Student: The target is the transcription antiterminator LicT, or one domain of it: MTYHLVNAKSDVAQVQETIQITNLINGIIDIIQLQYSMQLDTSSFNYSRFISHLRILLVRFLRNKHRDEAPLDPAMLGFMKIKYSKAYETADRIAIYLQAKMNWTLDTDDKFYLVLHIWRVTSRQEN

The starting design is an 83-residue minibinder: DDDEEEEYEEDELEDTIEVIKDIIEELKQEIRRSPDDDDDARDLREGLKSLKKNLRRTKDKAEDIRRRRRRQRRDRRVRRRSD

Folding the sequences together gives this model.
Amino acid sequence: MTYHLVNAKSDVAQVQETIQITNLINGIIDIIQLQYSMQLDTSSFNYSRFISHLRILLVRFLRNKHRDEAPLDPAMLGFMKIKYSKAYETADRIAIYLQAKMNWTLDTDDKFYLVLHIWRVTSRQEN
Amino acid sequence: DDDEEEEYEEDELEDTIEVIKDIIEELKQEIRRSPDDDDDARDLREGLKSLKKNLRRTKDKAEDIRRRRRRQRRDRRVRRRSD
């Protein structure tokens, strides 16, 4: 019985993690599509690269992994707020969404990479 | 499985590096068109400096993964010869 309880807890945790990641990705995609008034092409190479970046970000938060490296230059976000304002605003809405849903706080590095990938997936035809 | 995960992480960083490089080139072109005493050109140069720092750090992360993967392949090859 104890062995089965341990296995059942492990299986439930894996299922819960998969469901959470899927729901969060869907919410993020909805935010982008509403902000840009567009349908992202789910069959494109750029879309699959974007999903890969999202999965890495979300798994890091779910598993409570910390970055050990020095932070990026935070002045970059101020620059992006002005120069790439739509991508920045969209990343900010995603950060608010993740804070509300999971109580996760994106740092400046997370926001920087998210802005880049939003910009790429919404502006590039390279599929 | 661990090798596949590291491959995805390296590929993600290389894709991110290319996005940063594209933005750097766009900013360089805008700076060349701008007068030196333009406040907007100053902001572009500050953004460019910060972006180059972030490119270097991102490249370093990718190289660390690449070095780890090369070491893992070498260790597997040596182990097979020993068997």

Where do they meet?

Tutor: Two binder helices lie against a mostly helical site. The target offers nonpolar and aromatic residues, including Met76, Phe79, Phe112, Tyr113, Leu116 and Trp119, alongside polar ones such as Arg49, His53, His117 and Arg120. Every structure and outcome here is computed, with nothing measured in a lab. Each candidate is compared with the baseline, the best design so far.

Student: The binder's Thr16, in helix 1, packs against the target's Tyr113 and hydrogen-bonds to His117. Is Thr16Asn predicted to help or harm binding?

Tutor: It helps, and joins the baseline. Asn16 keeps both contacts, so they don't explain the gain. Small adjustments elsewhere may contribute, such as the binder's Ile23 meeting the target's Leu116.

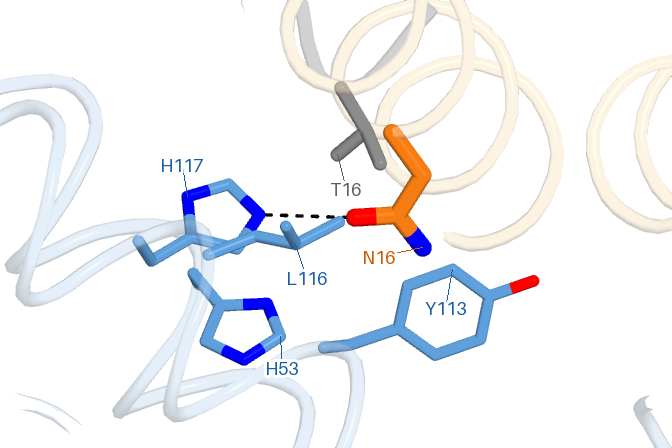
Thr16Asn near the target's Tyr113 and His117, with the old side chain gray, the new one orange and target residues blue. Each close-up shows one of several predicted models, with close polar atoms joined by dashes; a bond that most other predictions lack is treated as absent in the text.

Student: Consider Asp43Phe, in helix 2, where the aspartate only grazes the target's Phe79. Does it raise, lower or preserve predicted binding?

Tutor: It raises it, and is carried forward. Phe43 packs against the target's Phe79 and Ile82. An aromatic ring probably suits this greasy patch better than a short, charged side chain that prefers water.

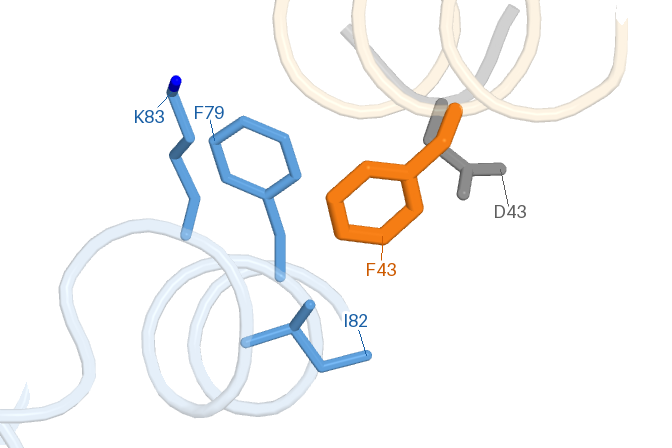
Asp43Phe beside the target's Phe79, Ile82 and Lys83.

Student: Asn16 still touches the target's Tyr113 and bonds to His117. Is predicted binding lost with Asn16Phe?

Tutor: Yes, it declines, so Asn16 stays. The ring contacts both residues but cannot make the hydrogen bond. This position seems to prefer a compact polar side chain.

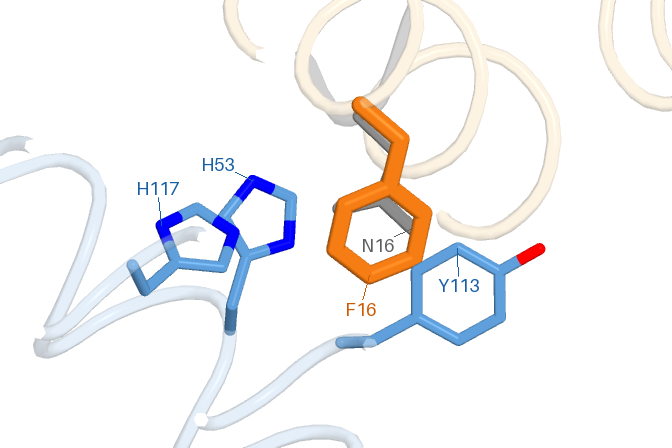
Asn16Phe with the target's His53, Tyr113 and His117.

Student: The binder's Glu5 forms salt bridges with the target's Arg63 and Lys65. Does the model say Glu5Asp helps or harms?

Tutor: Neither, really, and the baseline stands. Asp5 keeps both bridges, so a shorter acid apparently reaches these long, flexible partners just as well.

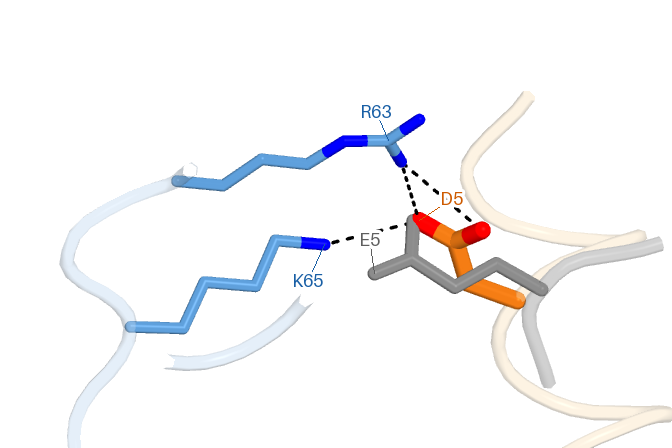
Glu5Asp with the target's Arg63 and Lys65.

Student: Take Ile20Lys, where the isoleucine rests on the target's Phe112 and Leu116. Is binding expected to rise, fall or hold?

Tutor: It holds, and Ile20 stays. The binder shifts, and Lys20 forms a salt bridge with the target's Glu69 and a hydrogen bond with Tyr113. These may offset the lost packing and the broken bond from the binder's Asn16 to His117.

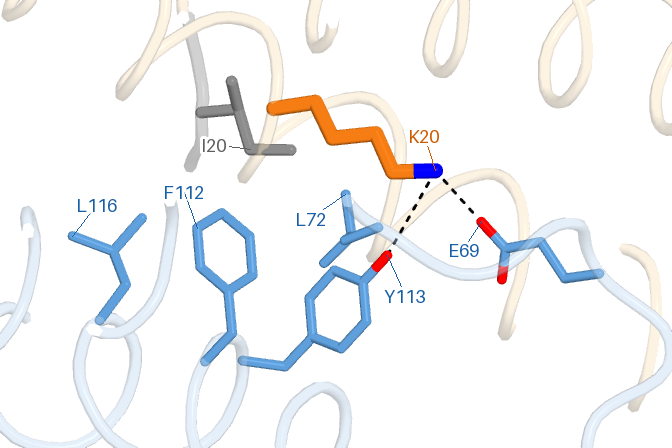
Ile20Lys among the target's Glu69, Phe112, Tyr113 and Leu116.

Student: Phe43 lies against the target's Phe79 and Ile82. Does Phe43Thr cost any predicted binding?

Tutor: It does, so we keep phenylalanine. Threonine hardly reaches Phe79, much like the original aspartate. That suggests removing the charge is not enough: the patch needs a large nonpolar side chain to cover it.

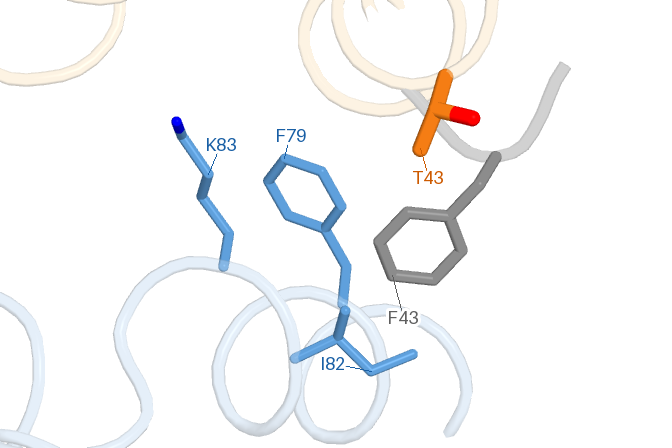
Phe43Thr beside the target's Phe79, Ile82 and Lys83.

Student: In helix 2, Ser50 hydrogen-bonds to the target's Asp73, while Lys61 pairs with Glu69 and Asp109 and sits near the like-charged Arg67. Do Ser50Thr and Lys61Leu together help or harm the prediction?

Tutor: They harm it, and both are dropped. Thr50 trades its bond for packing against the target's Met76, and Leu61 finds no lasting partner. Losing polar links is a plausible cause, but neither substitution can be singled out.

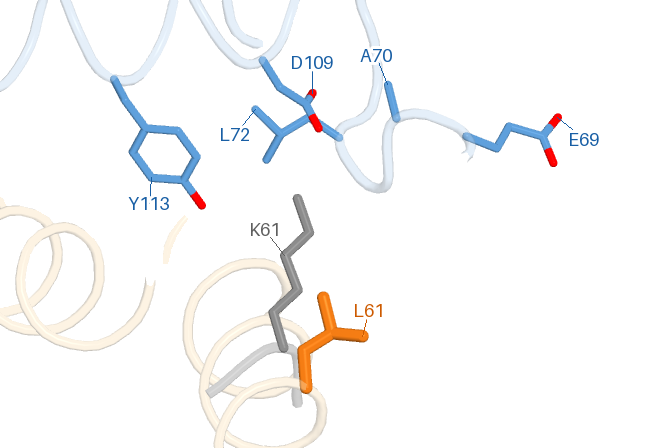
Lys61Leu near the target's Glu69, Leu72 and Asp109.

Student: Consider Asp22Phe with Leu44Met. Asp22 touches the target's Trp119 and pairs with Arg124, and Leu44 packs against Phe79 and Lys83. Which way does predicted binding go?

Tutor: Down, so the baseline stands. Phe22 still meets Trp119 but forms no salt bridge, and Met44 only brushes its two partners. Looser packing at 44 or excess bulk at 22 could be responsible.

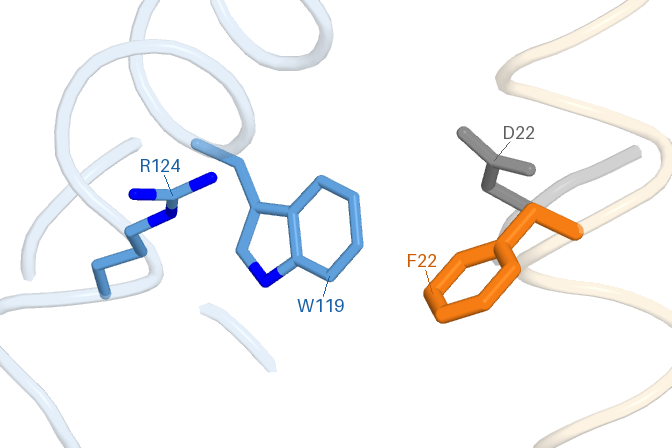
Asp22Phe with the target's Trp119 and Arg124.

Student: The binder's Glu26 also touches the target's Trp119 and pairs with Arg124. Its Arg57 bonds to the backbone of the target's Pro71 and rests on Leu72. Is predicted binding lost with Glu26Tyr plus Arg57Phe?

Tutor: Yes, it falls sharply, and neither is kept. The model cannot place this candidate with confidence, so there are no reliable new contacts to read. Replacing two charged side chains with rings may disturb both helices' attachments, but the cause is uncertain.

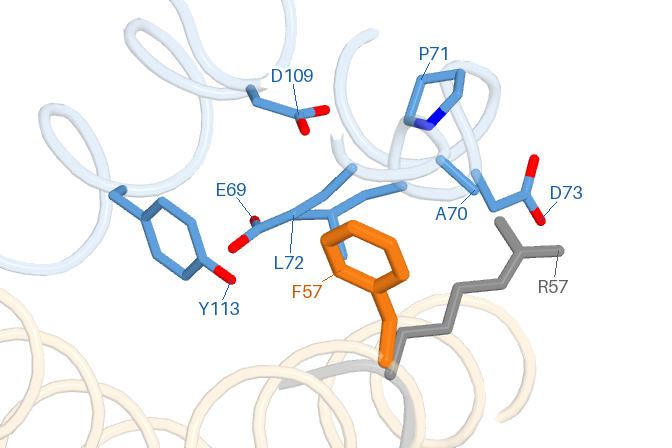
Arg57Phe, overlaid on the baseline's pose, near the target's Pro71, Leu72 and Asp73.

Student: Val19 nestles against the target's Leu116, Trp119 and Arg120. Asn54 touches Leu72 and Phe112 and bonds to the backbone of Asp73. Is Val19Gln with Asn54Lys predicted to help or harm?

Tutor: Neither, so nothing changes. Gln19 contacts the target's Arg49 and His117 instead, while Lys54 keeps the packing, adds Tyr113 and forms a salt bridge with Asp109. A loss at one position might be hiding a gain at the other.

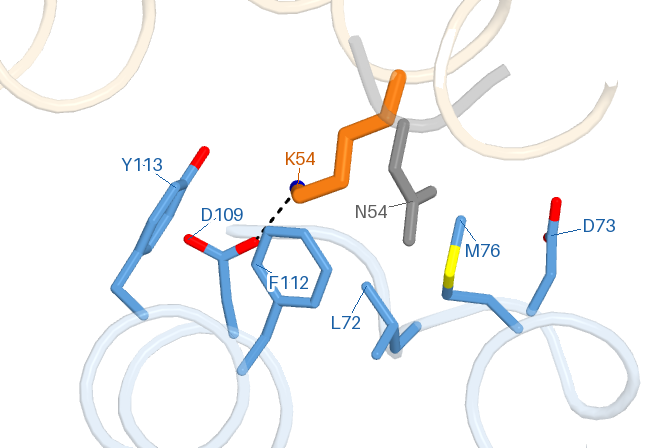
Asn54Lys among the target's Leu72, Asp109, Phe112 and Tyr113.

Student: Now Asp22Ala, at the aspartate that meets the target's Trp119 and Arg124. Does it raise, lower or preserve modelled binding?

Tutor: It preserves it, and Asp22 stays. Ala22 still touches Trp119. Both this position and the binder's Glu26 lose their bridges to Arg124, so those links appear dispensable and probably don't explain the earlier declines by themselves.

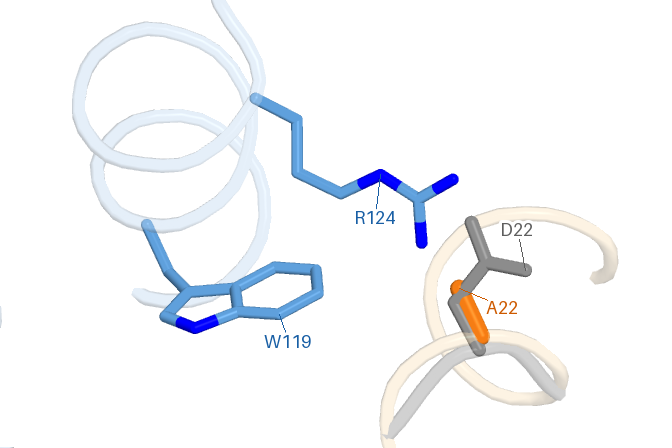
Asp22Ala with the target's Trp119 and Arg124.

Student: Leu44 contacts the target's Phe79 and Lys83, and Thr58 packs against and hydrogen-bonds to Tyr113. Is binding expected to suffer with Leu44Tyr and Thr58Val?

Tutor: Yes, and the pair is set aside. Tyr44 loses Phe79, while Val58 keeps its packing but lacks the hydroxyl for the bond. Both replacements of Leu44 loosen contact with Phe79, which hints that leucine fits best, though each comes with a second substitution.

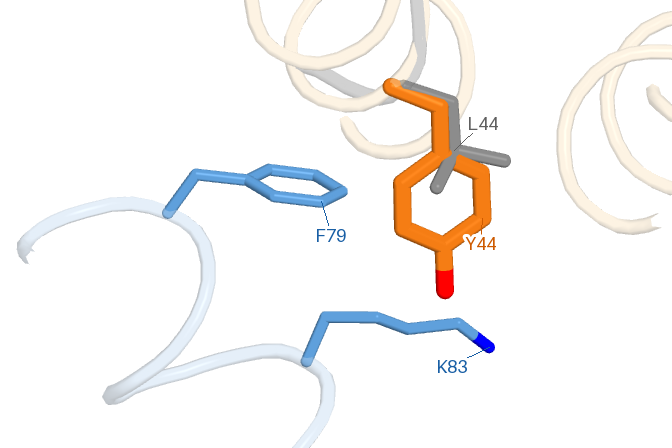
Leu44Tyr with the target's Phe79 and Lys83.

Student: Val19 sits on the target's Leu116, Trp119 and Arg120, and Asn54 meets Leu72, Phe112 and the Asp73 backbone. Does Val19Ile with Asn54His help or harm predicted binding?

Tutor: It helps, and both enter the baseline. Ile19 keeps valine's partners and adds His117. His54 packs against the target's Met76 and Phe112 and hydrogen-bonds to Tyr113, while the binder's Leu51 gains Phe79 and Met80. Slightly larger side chains probably fill the interface better, though the credit belongs to the pair.

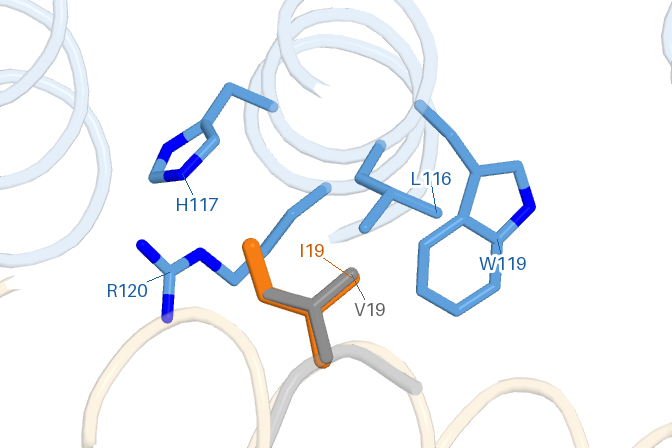
Val19Ile among the target's Leu116, His117, Trp119 and Arg120.

Student: Consider Gly47Phe, in helix 2, where glycine scarcely touches the target's Phe79. Does predicted binding rise, fall or hold?

Tutor: It holds, and glycine stays. Phe47 reaches the target's Met76, Phe79, Met80, Lys83 and Tyr84, but the binder shifts, breaking its Asp15 link to Arg120 and its Asn16 link to His117. The new packing seems to be paid for along helix 1.

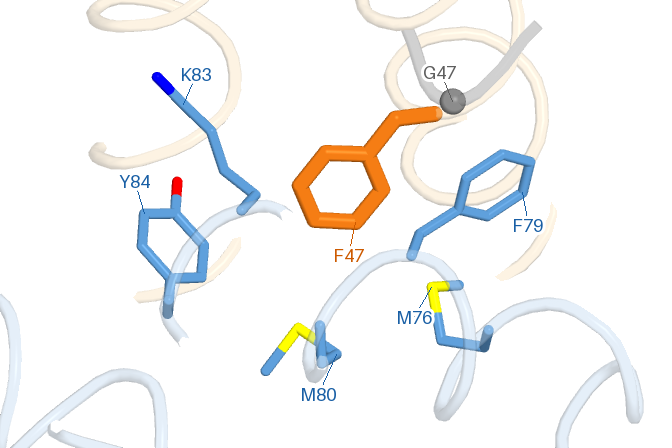
Gly47Phe among the target's Met76, Phe79, Met80, Lys83 and Tyr84.

Student: The binder's Glu18 forms salt bridges with the target's Arg49 and Arg120. Is modelled binding lost with Glu18Asp?

Tutor: No, it's preserved, and the baseline stands. The shorter Asp18 makes no steady contact, so these bridges seem to add little, perhaps because the binder's Asp15 pairs with the same arginines.

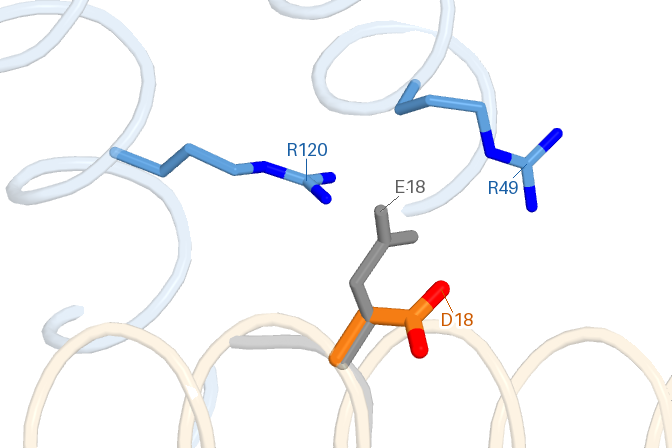
Glu18Asp with the target's Arg49 and Arg120.

Student: In this baseline, Asp22 touches only the target's Trp119. Is Asp22Thr expected to help or harm?

Tutor: Neither, really, so Asp22 remains. Threonine keeps that contact, as alanine does. The position appears to accept small side chains with or without a charge.

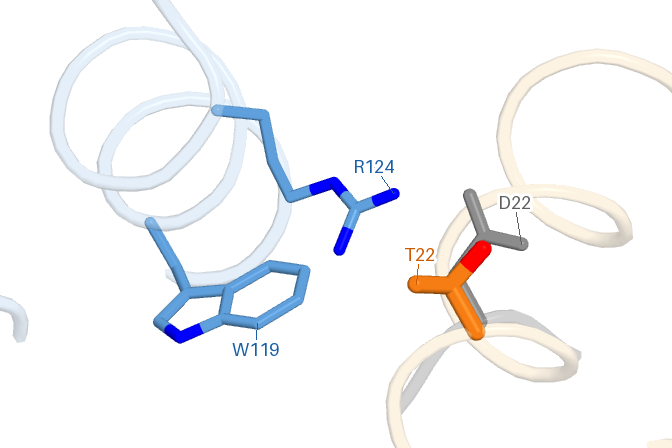
Asp22Thr with the target's Trp119 and Arg124.

Student: Take Tyr8Leu with Lys61Val. Tyr8 has no steady partner, and Lys61 pairs with the target's Glu69. What happens to predicted binding?

Tutor: It's preserved, and neither is adopted. Leu8 also stays clear of the target, while Val61 packs against its loop at Asp68, Glu69 and Ala70. That may replace the salt bridge, something the earlier Leu61 fails to do.

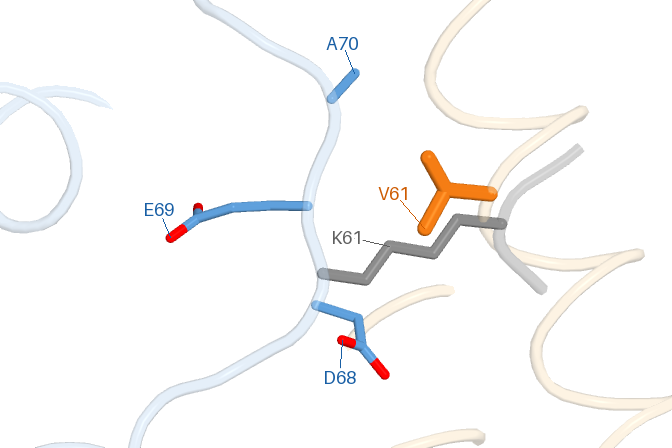
Lys61Val by the target's Asp68, Glu69 and Ala70.

Student: Ile23 packs against the target's Tyr84 and Trp119, and Gly47 just grazes Phe79. Is predicted binding lost with Ile23Ala plus Gly47Phe?

Tutor: No, it's about the same, and the baseline stands. Phe47 makes the same contacts as before, while Ala23 has only glancing ones. The binder again shifts and loses the links from its Asp15 to Arg120 and its Asn16 to His117, so trimming the nearby side chain apparently doesn't let the ring fit without disturbance.

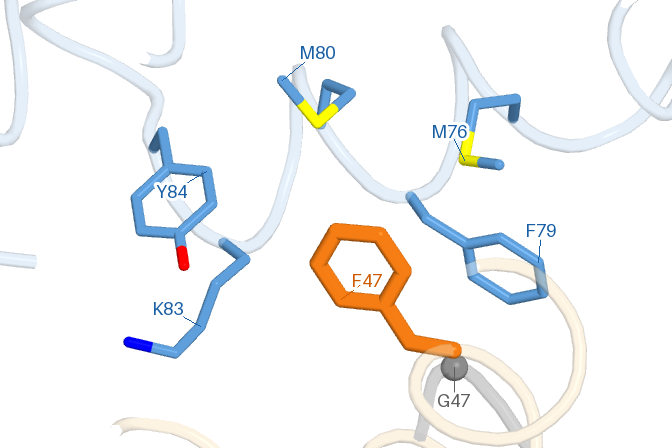
Gly47Phe, made together with Ile23Ala, among the target's Met76, Phe79, Met80, Lys83 and Tyr84.

Student: Which design comes out best overall?

Tutor: The one carrying Thr16Asn, Asp43Phe, Val19Ile and Asn54His. It is predicted to bind far better than the start, with a confidently modelled interface: DDDEEEEYEEDELEDNIEIIKDIIEELKQEIRRSPDDDDDARFLREGLKSLKKHLRRTKDKAEDIRRRRRRQRRDRRVRRRSD

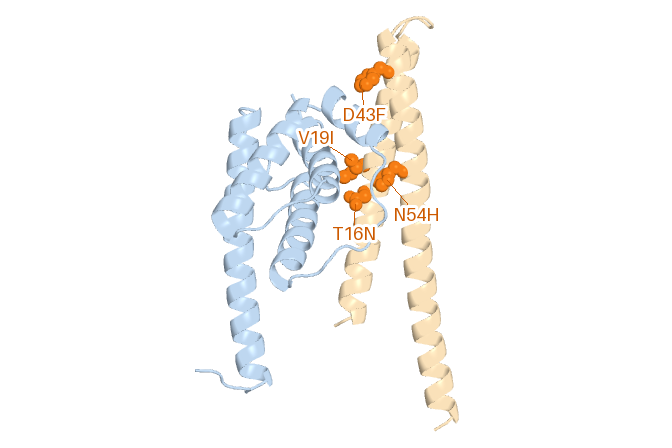
The final complex, with the target pale blue, the binder pale orange and side chains that differ from the start as orange spheres.

Student: So what does this target want from a binder?

Tutor: The predictions favor close nonpolar packing from both helices, with a few well-placed polar groups. On helix 2, they favor a large ring at 43 against the target's Phe79 and Ile82, with the binder's Leu44 and Leu51 helping cover the surface around Phe79. On helix 1, they favor compact, polar asparagine at 16, by the target's Tyr113 and His117. They also favor, as a pair, isoleucine at 19 against Leu116 and Trp119, and histidine at 54 against Met76, Phe112 and Tyr113.

Binder positions 5, 18 and 22 tolerate small side chains, and the salt bridges from 18 and 22 look optional. The predictions argue against a ring at 16, a small polar residue at 43, and rings at 26 and 57 together, and more tentatively against replacing Leu44. Extra contacts that shift the binder, as with lysine at 20 or phenylalanine at 47, bring no predicted gain.